Interviewer: The target is ribonuclease VapC20 from Moorella: MSRAVFVDASAWIAITNRRDDYHFVAQELYRELLAGKTPLFTTTWVAYEALSLIKSRMGLKKTLELWGVLNNQRLVKLVRVSRIMEKAGLKIFFDYQDKTWGVVDCISIATMRLLNCRRAFAFDEHFREAGRQSGLEILP

The starting design is a 79-residue minibinder: MSKLEKLQEALILIYRDGGDDAERLLYIIAYFYQNDNPDIDEDDAYREVKEAYEAVKEVAERGEELDAETAAREYRRRR

Here is the predicted structure of the unmutated complex.
């Protein structure tokens, strides 16, 4: 079983923004994962979503701090979204006709499957629903 | 599905759809493979993943049905 944990944009936002409702829970879990040397990864699309929201809410200084974390391979693996990840994610997106899951969430789930990653760190309820229906463990 | 079969399933997707990205995707797969096999180093992890990928290519080039079980069997034969 893969030890790695995928980190969703909602988790990056919660870790970074002290005013996020989940900030302290997110910080605690992030520290625990790092202390346990758990491999963390995110995708470029998720990273860009998180950067945009942090800049809007907290300004450039916090955005540069988050970008620094995302580019530090000792902390997180930044996985560039490829055509096979897009193709697989779009299939999930279209197969679940009566769900309102976002395409980025579906691509994230498809990428997790490709990398045999079964755990996700996320607070967004749409992601959490899609992940659980896909058989993933959602942290916290 | 076995650990090897899950790896072969991912490698089959890379073979079919990876295109110019295939090599980069193998390095990414090897990164996660090494994290699950901490007794080997990164070079050994890549070598093992690359060899599993060569098994996928061999099955496909022979015109056999390309699935995870067949590719896994070929990989074991080549070891």
């Amino acid at each position: 079983m893969s030890r790695a944990v995928f980190v969703d944009a909602s988790a990056w936002i919660a870790i970074t923004n002290r005013r996020d409702d989940y900030h302290f829970v997110a910080q605690e879990l992030y520290r625990e994962l790092l202390a346990g040397k758990t491999p963390l990864f995110t995708t470029t699309w998720v990273a860009y979503e998180a950067l945009s929201l942090i800049k809007s809410r907290m300004g450039l200084k916090k955005t540069l701090e988050l970008w620094g974390v995302l580019n530090n391979q000792r902390l997180v693996k930044l996985v560039r979204v490829s055509r096979i990840m897009e193709k697989a994610g779009l299939k999930i997106f279209f197969d679940y006709q009566d769900k309102t899951w976002g395409v980025v969430d579906c691509i994230s789930i498809a990428t997790m499957r490709l990398l045999n990653c079964r755990r996700a760190f996320a607070f967004d309820e749409h992601f959490r629903e899609a992940g659980r229906q896909s058989g993933l463990e959602i942290l916290p | 599905m076995s650990k090897l079969e899950k790896l072969q399933e991912a490698l089959i997707l890379i073979y079919r759809d990876g295109g110019d990205d295939a090599e980069r995707l193998l390095y990414i797969i090897a990164y996660f493979y090494q994290n699950d096999n901490p007794d080997i180093d990164e070079d050994d992890a890549y070598r093992e993943v690359k060899e599993a990928y060569e098994a996928v290519k061999e099955v496909a080039e022979r015109g056999e049905e390309l699935d995870a079980e067949t590719a896994a069997r070929e990989y074991r034969r080549r070891r």

What does the site look like?

Designer: The target offers a hydrophobic patch, including Phe41, Val79, Ile84, Leu114 and Leu115, bordered by lysines and arginines. The binder's first two helices lie against it. All structures and binding effects here are computed predictions, not measurements.

Interviewer: Call the best design so far the parent. The first candidate changes binder asparagine 35 to leucine, in helix 2, where it rests on target Pro39. Would that be expected to raise or lower binding?

Designer: Raise it, most likely, so the edit stays. Leucine keeps that contact and probably suits the nonpolar ring better. Binder Phe32 also gains target Val79.

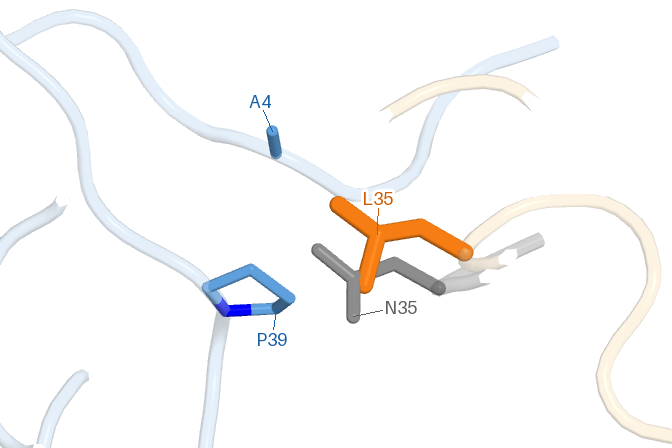
Asparagine 35 to leucine near Ala4 and Pro39, with the old side chain gray, the new orange and target residues blue. Here and below, any dashes link polar atoms that lie close in one sampled model; some don't hold up in repeat predictions, and the text doesn't count them.

Interviewer: Glycine 18, in helix 1, grazes target Ile84. Does glycine 18 to isoleucine improve affinity?

Designer: No, predicted affinity drops sharply. No reliable bound arrangement emerges, so contacts cannot explain it; perhaps a branched side chain lacks room.

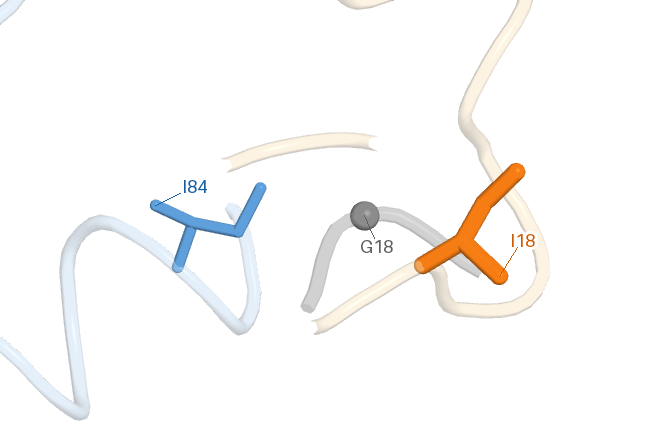
Glycine 18 to isoleucine, beside target Ile84.

Interviewer: Aspartate 21, in helix 2, forms a salt bridge with target Arg80. Does aspartate 21 to glutamate make a weaker or stronger partner?

Designer: Stronger, by prediction, and this becomes the parent. Glutamate meets target Ser82 and Arg83, forming a salt bridge and a backbone hydrogen bond with the latter, probably thanks to its longer reach. Binder Asp20 also pairs with that arginine.

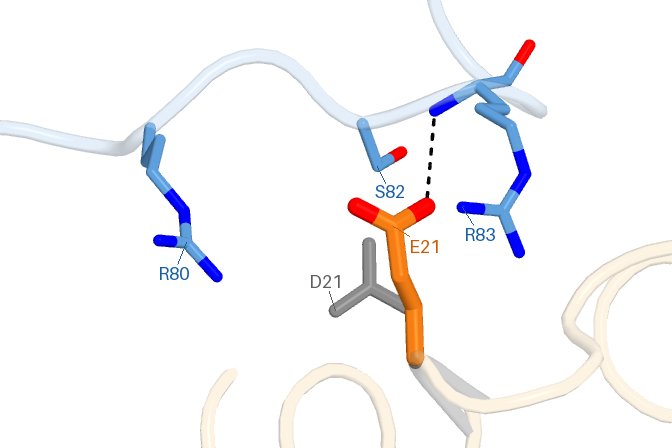
Aspartate 21 to glutamate, with target Arg80, Ser82 and Arg83.

Interviewer: Next come lysine 3 to glutamate, in helix 1, and isoleucine 28 to leucine, in helix 2. The lysine has no lasting contact; the isoleucine touches target Leu115. Would binding rise or fall?

Designer: It is expected to rise, and both carry forward. Glu3 hydrogen-bonds to target Asn116 and pairs with Arg118, while Leu28 covers target Val79 and Leu115. Charge, fit or both could be responsible.

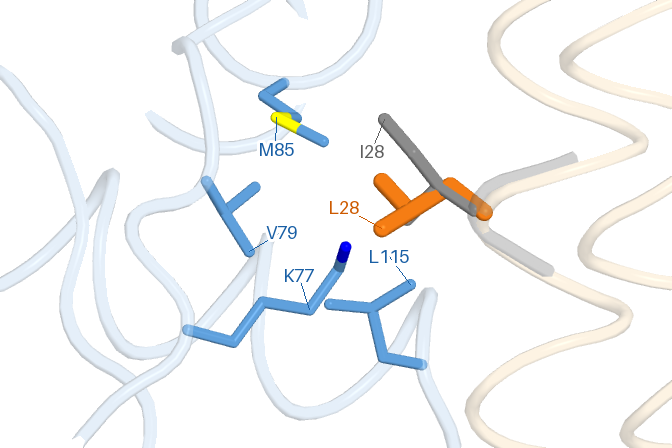
Isoleucine 28 to leucine, with target Lys77, Val79, Met85 and Leu115.

Interviewer: In this parent, Glu21 engages target Arg80, Ser82 and the Arg83 backbone. Does glutamate 21 to isoleucine improve affinity?

Designer: No, modelled affinity falls steeply, with no dependable placement of the binder. Presumably a hydrocarbon cannot replace those polar bonds.

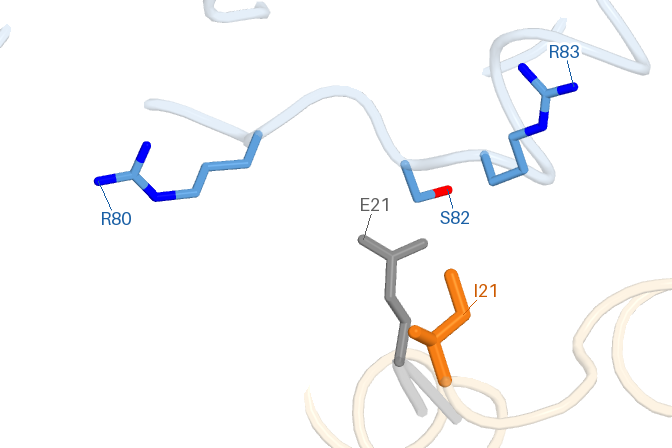
Glutamate 21 to isoleucine, with target Arg80, Ser82 and Arg83.

Interviewer: Take lysine 6 to arginine with arginine 24 to glutamate. The old residues sit near like charges, target Arg118 and Arg80 respectively. Weaker or stronger?

Designer: Stronger, the predictions say, and both are kept. Arg6 lies against target Asn116 and Arg118 despite its charge, and Glu24 pairs with target Arg80. Added packing or relieved repulsion may explain the gain.

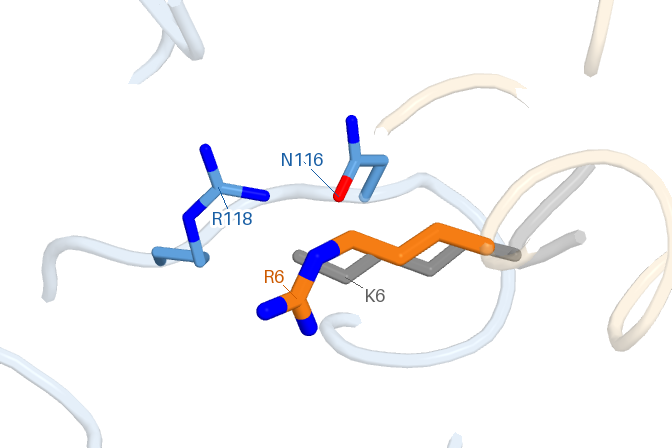
Lysine 6 to arginine, with target Asn116 and Arg118.

Interviewer: Binder Asp20, in a loop, pairs with target Arg83. Would aspartate 20 to asparagine raise or lower binding?

Designer: Neither is expected, so the parent stands. Binder positions 20 and 21 both lose their bridges to that arginine, suggesting these are dispensable.

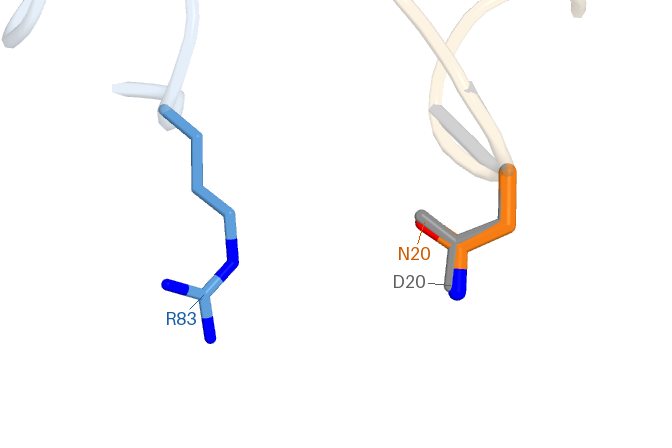
Aspartate 20 to asparagine, beside target Arg83.

Interviewer: Now glutamate 21 to proline with aspartate 36 to leucine. The glutamate bridges target Arg80 and Arg83; the aspartate touches target Met1 and Ser2 and hydrogen-bonds to the Arg3 backbone. Does affinity improve?

Designer: No, computed affinity drops greatly. Proline holds no contact, leucine only skims target Arg3 and Asn116, and some neighboring hydrophobic packing is lost. Missing polar bonds may be the cause, but the edits' shares are unknown.

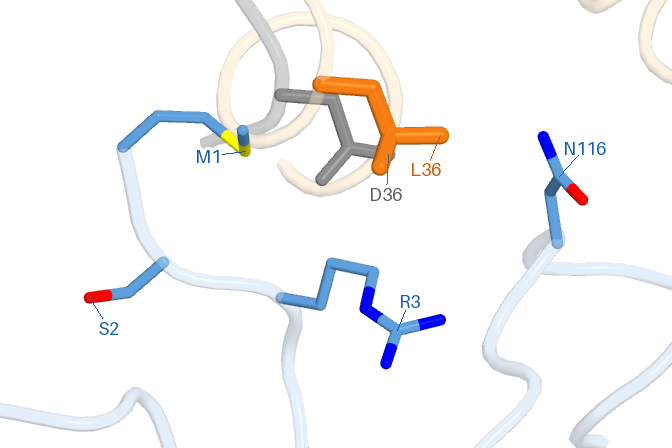
Aspartate 36 to leucine, with target Met1, Ser2, Arg3 and Asn116.

Interviewer: Suppose aspartate 36 to leucine comes instead with tyrosine 31 to alanine, removing a ring that leans on target Lys77. Weaker or stronger?

Designer: Weaker, as modelled. Alanine loses that contact, and leucine again lacks the backbone hydrogen bond. Either loss could matter.

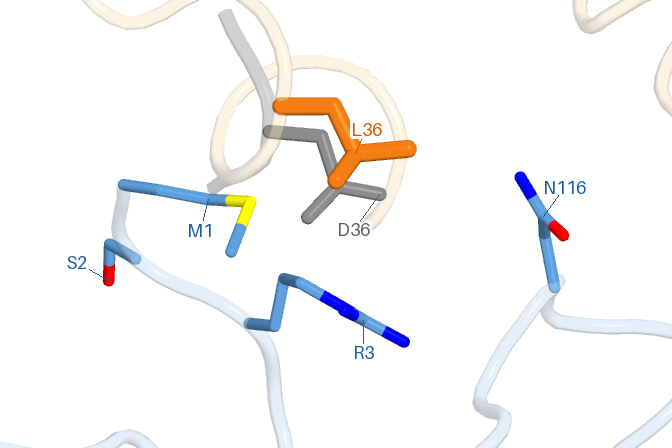
Aspartate 36 to leucine, near target Met1, Ser2, Arg3 and Asn116.

Interviewer: Would leucine 35 to isoleucine, against target Pro39, raise or lower binding?

Designer: Neither; predicted binding is about level, and leucine stays. Isoleucine touches the same proline, so either shape seems adequate.

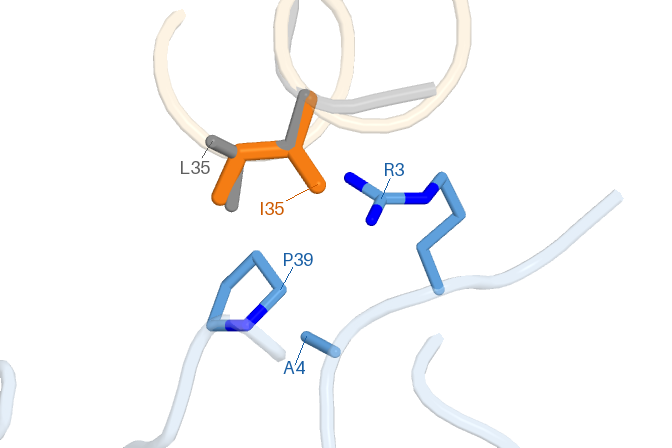
Leucine 35 to isoleucine, with target Arg3, Ala4 and Pro39.

Interviewer: Glutamate 24 to aspartate shortens the side chain paired with target Arg80. Does affinity improve?

Designer: No, predicted affinity is steady, and the parent remains. The salt bridge disappears, so it apparently contributes little.

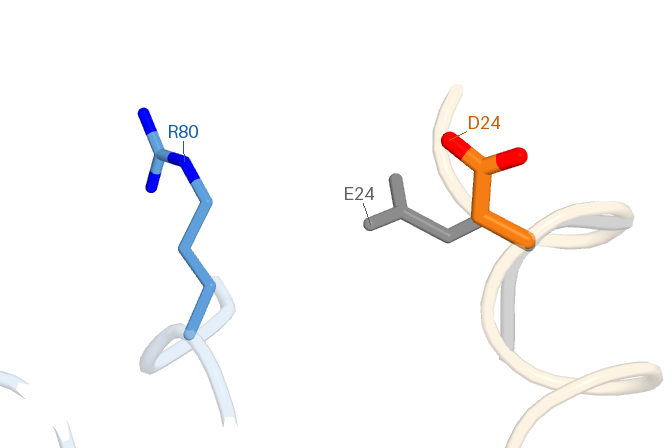
Glutamate 24 to aspartate, beside target Arg80.

Interviewer: Binder Arg6 lies against target Asn116 and the positive Arg118. Does arginine 6 to glutamate make a weaker or stronger partner?

Designer: Weaker, by prediction. Glutamate hydrogen-bonds to Asn116 and pairs with Arg118, but binder Glu3 loses its own bridge there, and binder Ile29 leaves target Leu115. The new pair may merely displace an existing one.

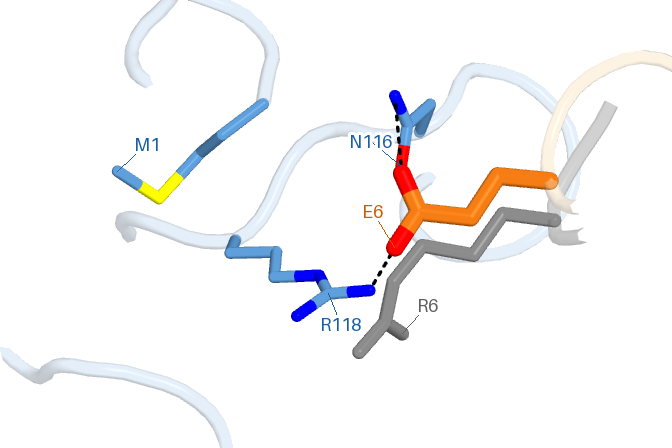
Arginine 6 to glutamate, with target Met1, Asn116 and Arg118.

Interviewer: Would leucine 28 to tryptophan, over target Val79 and Leu115, raise or lower binding?

Designer: It is expected to lower it. Tryptophan keeps Val79 but trades Leu115 for target Lys77, while binder Glu3 and Ala10 lose contacts. The bulky ring may shift helix 1.

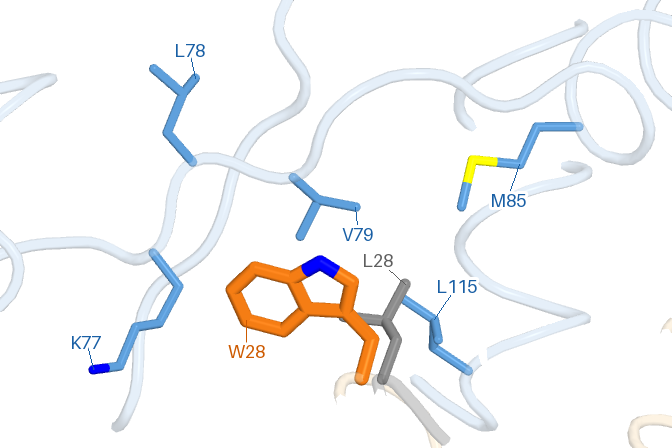
Leucine 28 to tryptophan, with target Lys77, Val79 and Leu115.

Interviewer: Glutamate 24 to glutamine neutralizes the partner of target Arg80. Does affinity improve?

Designer: No, computed affinity hardly moves, so glutamate stays. Glutamine makes no lasting contact, again suggesting this bridge is optional.

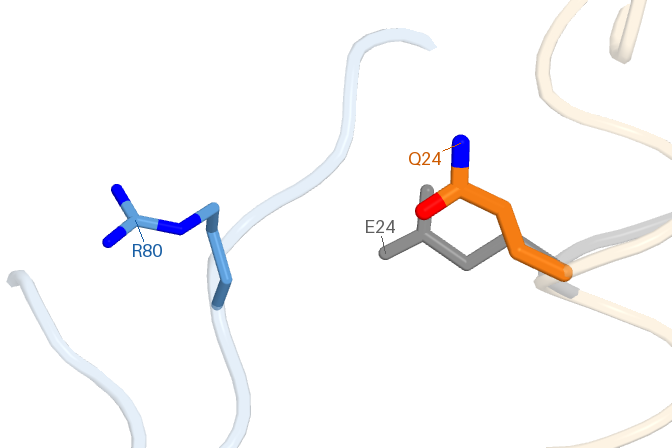
Glutamate 24 to glutamine, beside target Arg80.

Interviewer: Binder Ile14, in helix 1, just brushes target Ile84. Is the isoleucine 14 to phenylalanine candidate weaker or stronger?

Designer: Much weaker, as modelled. The ring settles on Ile84, but binder Asp17 loses that contact, Glu21 loses target Arg80, and Ile29 loses target Leu114. The extra bulk probably unsettles its neighbors.

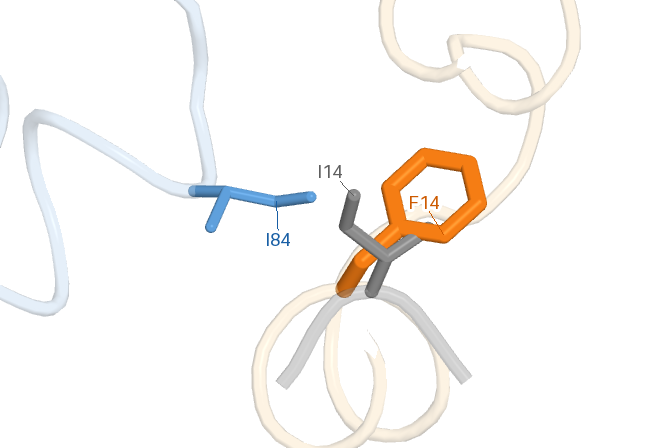
Isoleucine 14 to phenylalanine, beside target Ile84.

Interviewer: Binder Asp17 touches target Ile84 and pairs with Lys87. Would aspartate 17 to tryptophan raise or lower binding?

Designer: Neither, by prediction, so the parent holds. Tryptophan spreads over target Ile84, Lys87 and Ala88, perhaps offsetting the lost salt bridge.

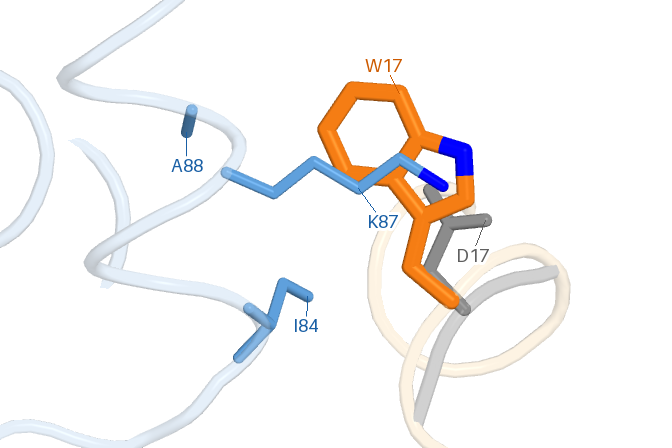
Aspartate 17 to tryptophan, with target Ile84, Lys87 and Ala88.

Interviewer: Consider glutamate 3 to glycine with aspartate 36 to valine. The glutamate holds target Asn116 and Arg118, the aspartate the target's first three residues. Does affinity improve?

Designer: No, predicted affinity drops. Glycine holds nothing, and valine retains only target Ser2. Lost polar bonds at either position could account for it.

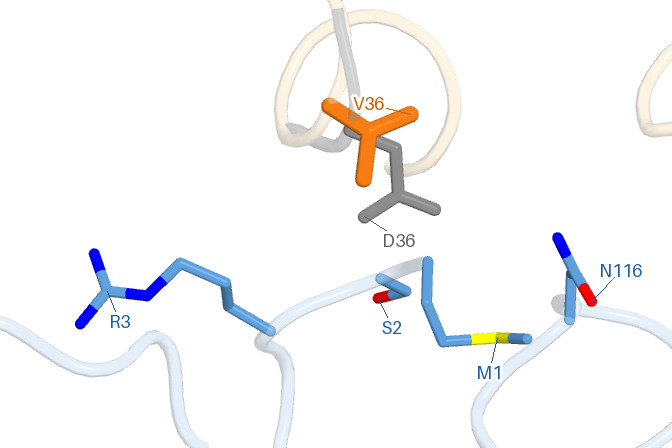
Aspartate 36 to valine, with target Met1, Ser2, Arg3 and Asn116.

Interviewer: Binder Phe32, in helix 2, nestles among target Ala4, Phe41, Val79 and Leu115. Does phenylalanine 32 to glutamine make a weaker or stronger partner?

Designer: Far weaker, the predictions say. Only the Leu115 contact survives, probably because a slimmer, polar side chain cannot fill this hydrophobic space.

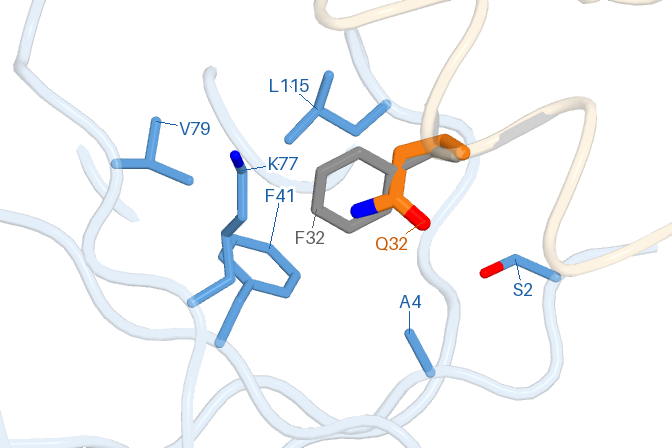
Phenylalanine 32 to glutamine, with target Ala4, Phe41, Val79 and Leu115.

Interviewer: Which design comes out best?

Designer: The one combining lysine 3 to glutamate, lysine 6 to arginine, aspartate 21 to glutamate, arginine 24 to glutamate, isoleucine 28 to leucine and asparagine 35 to leucine. It is predicted to bind far better than the start, with a confidently modelled interface.

Its sequence is: MSELERLQEALILIYRDGGDEAEELLYLIAYFYQLDNPDIDEDDAYREVKEAYEAVKEVAERGEELDAETAAREYRRRR

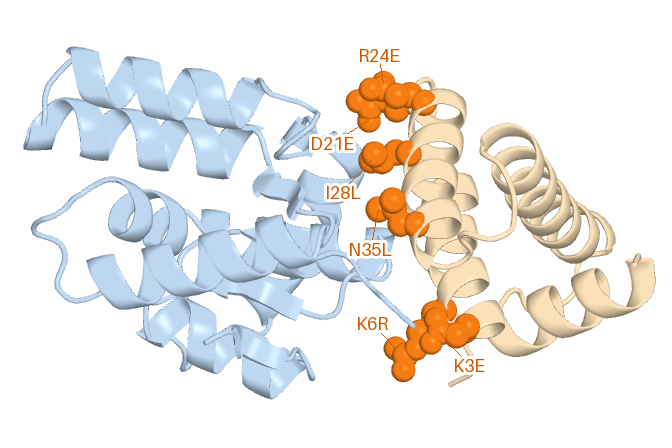
The final complex, with the target pale blue, the binder pale orange and changed side chains as orange spheres.

Interviewer: So what does this target want from a binder?

Designer: The predictions favor a hydrophobic face on helix 2, centered on Phe32 and supported by Leu25, Leu28, Ile29 and Tyr31, with leucine or isoleucine at 35. They also favor glutamate at 21, reaching target Arg80 and the Arg83 backbone. Binder Glu3 and Asp36 look useful at the edges, though neither is ever edited alone.

Salt bridges are not automatically gains. Those from binder positions 17, 20 and 24 appear replaceable, and position 6 does better with arginine than glutamate. The predictions argue against isoleucine at 18 or 21, large rings at 14 or 28, and trading the aromatic ring at 32 for a polar side chain.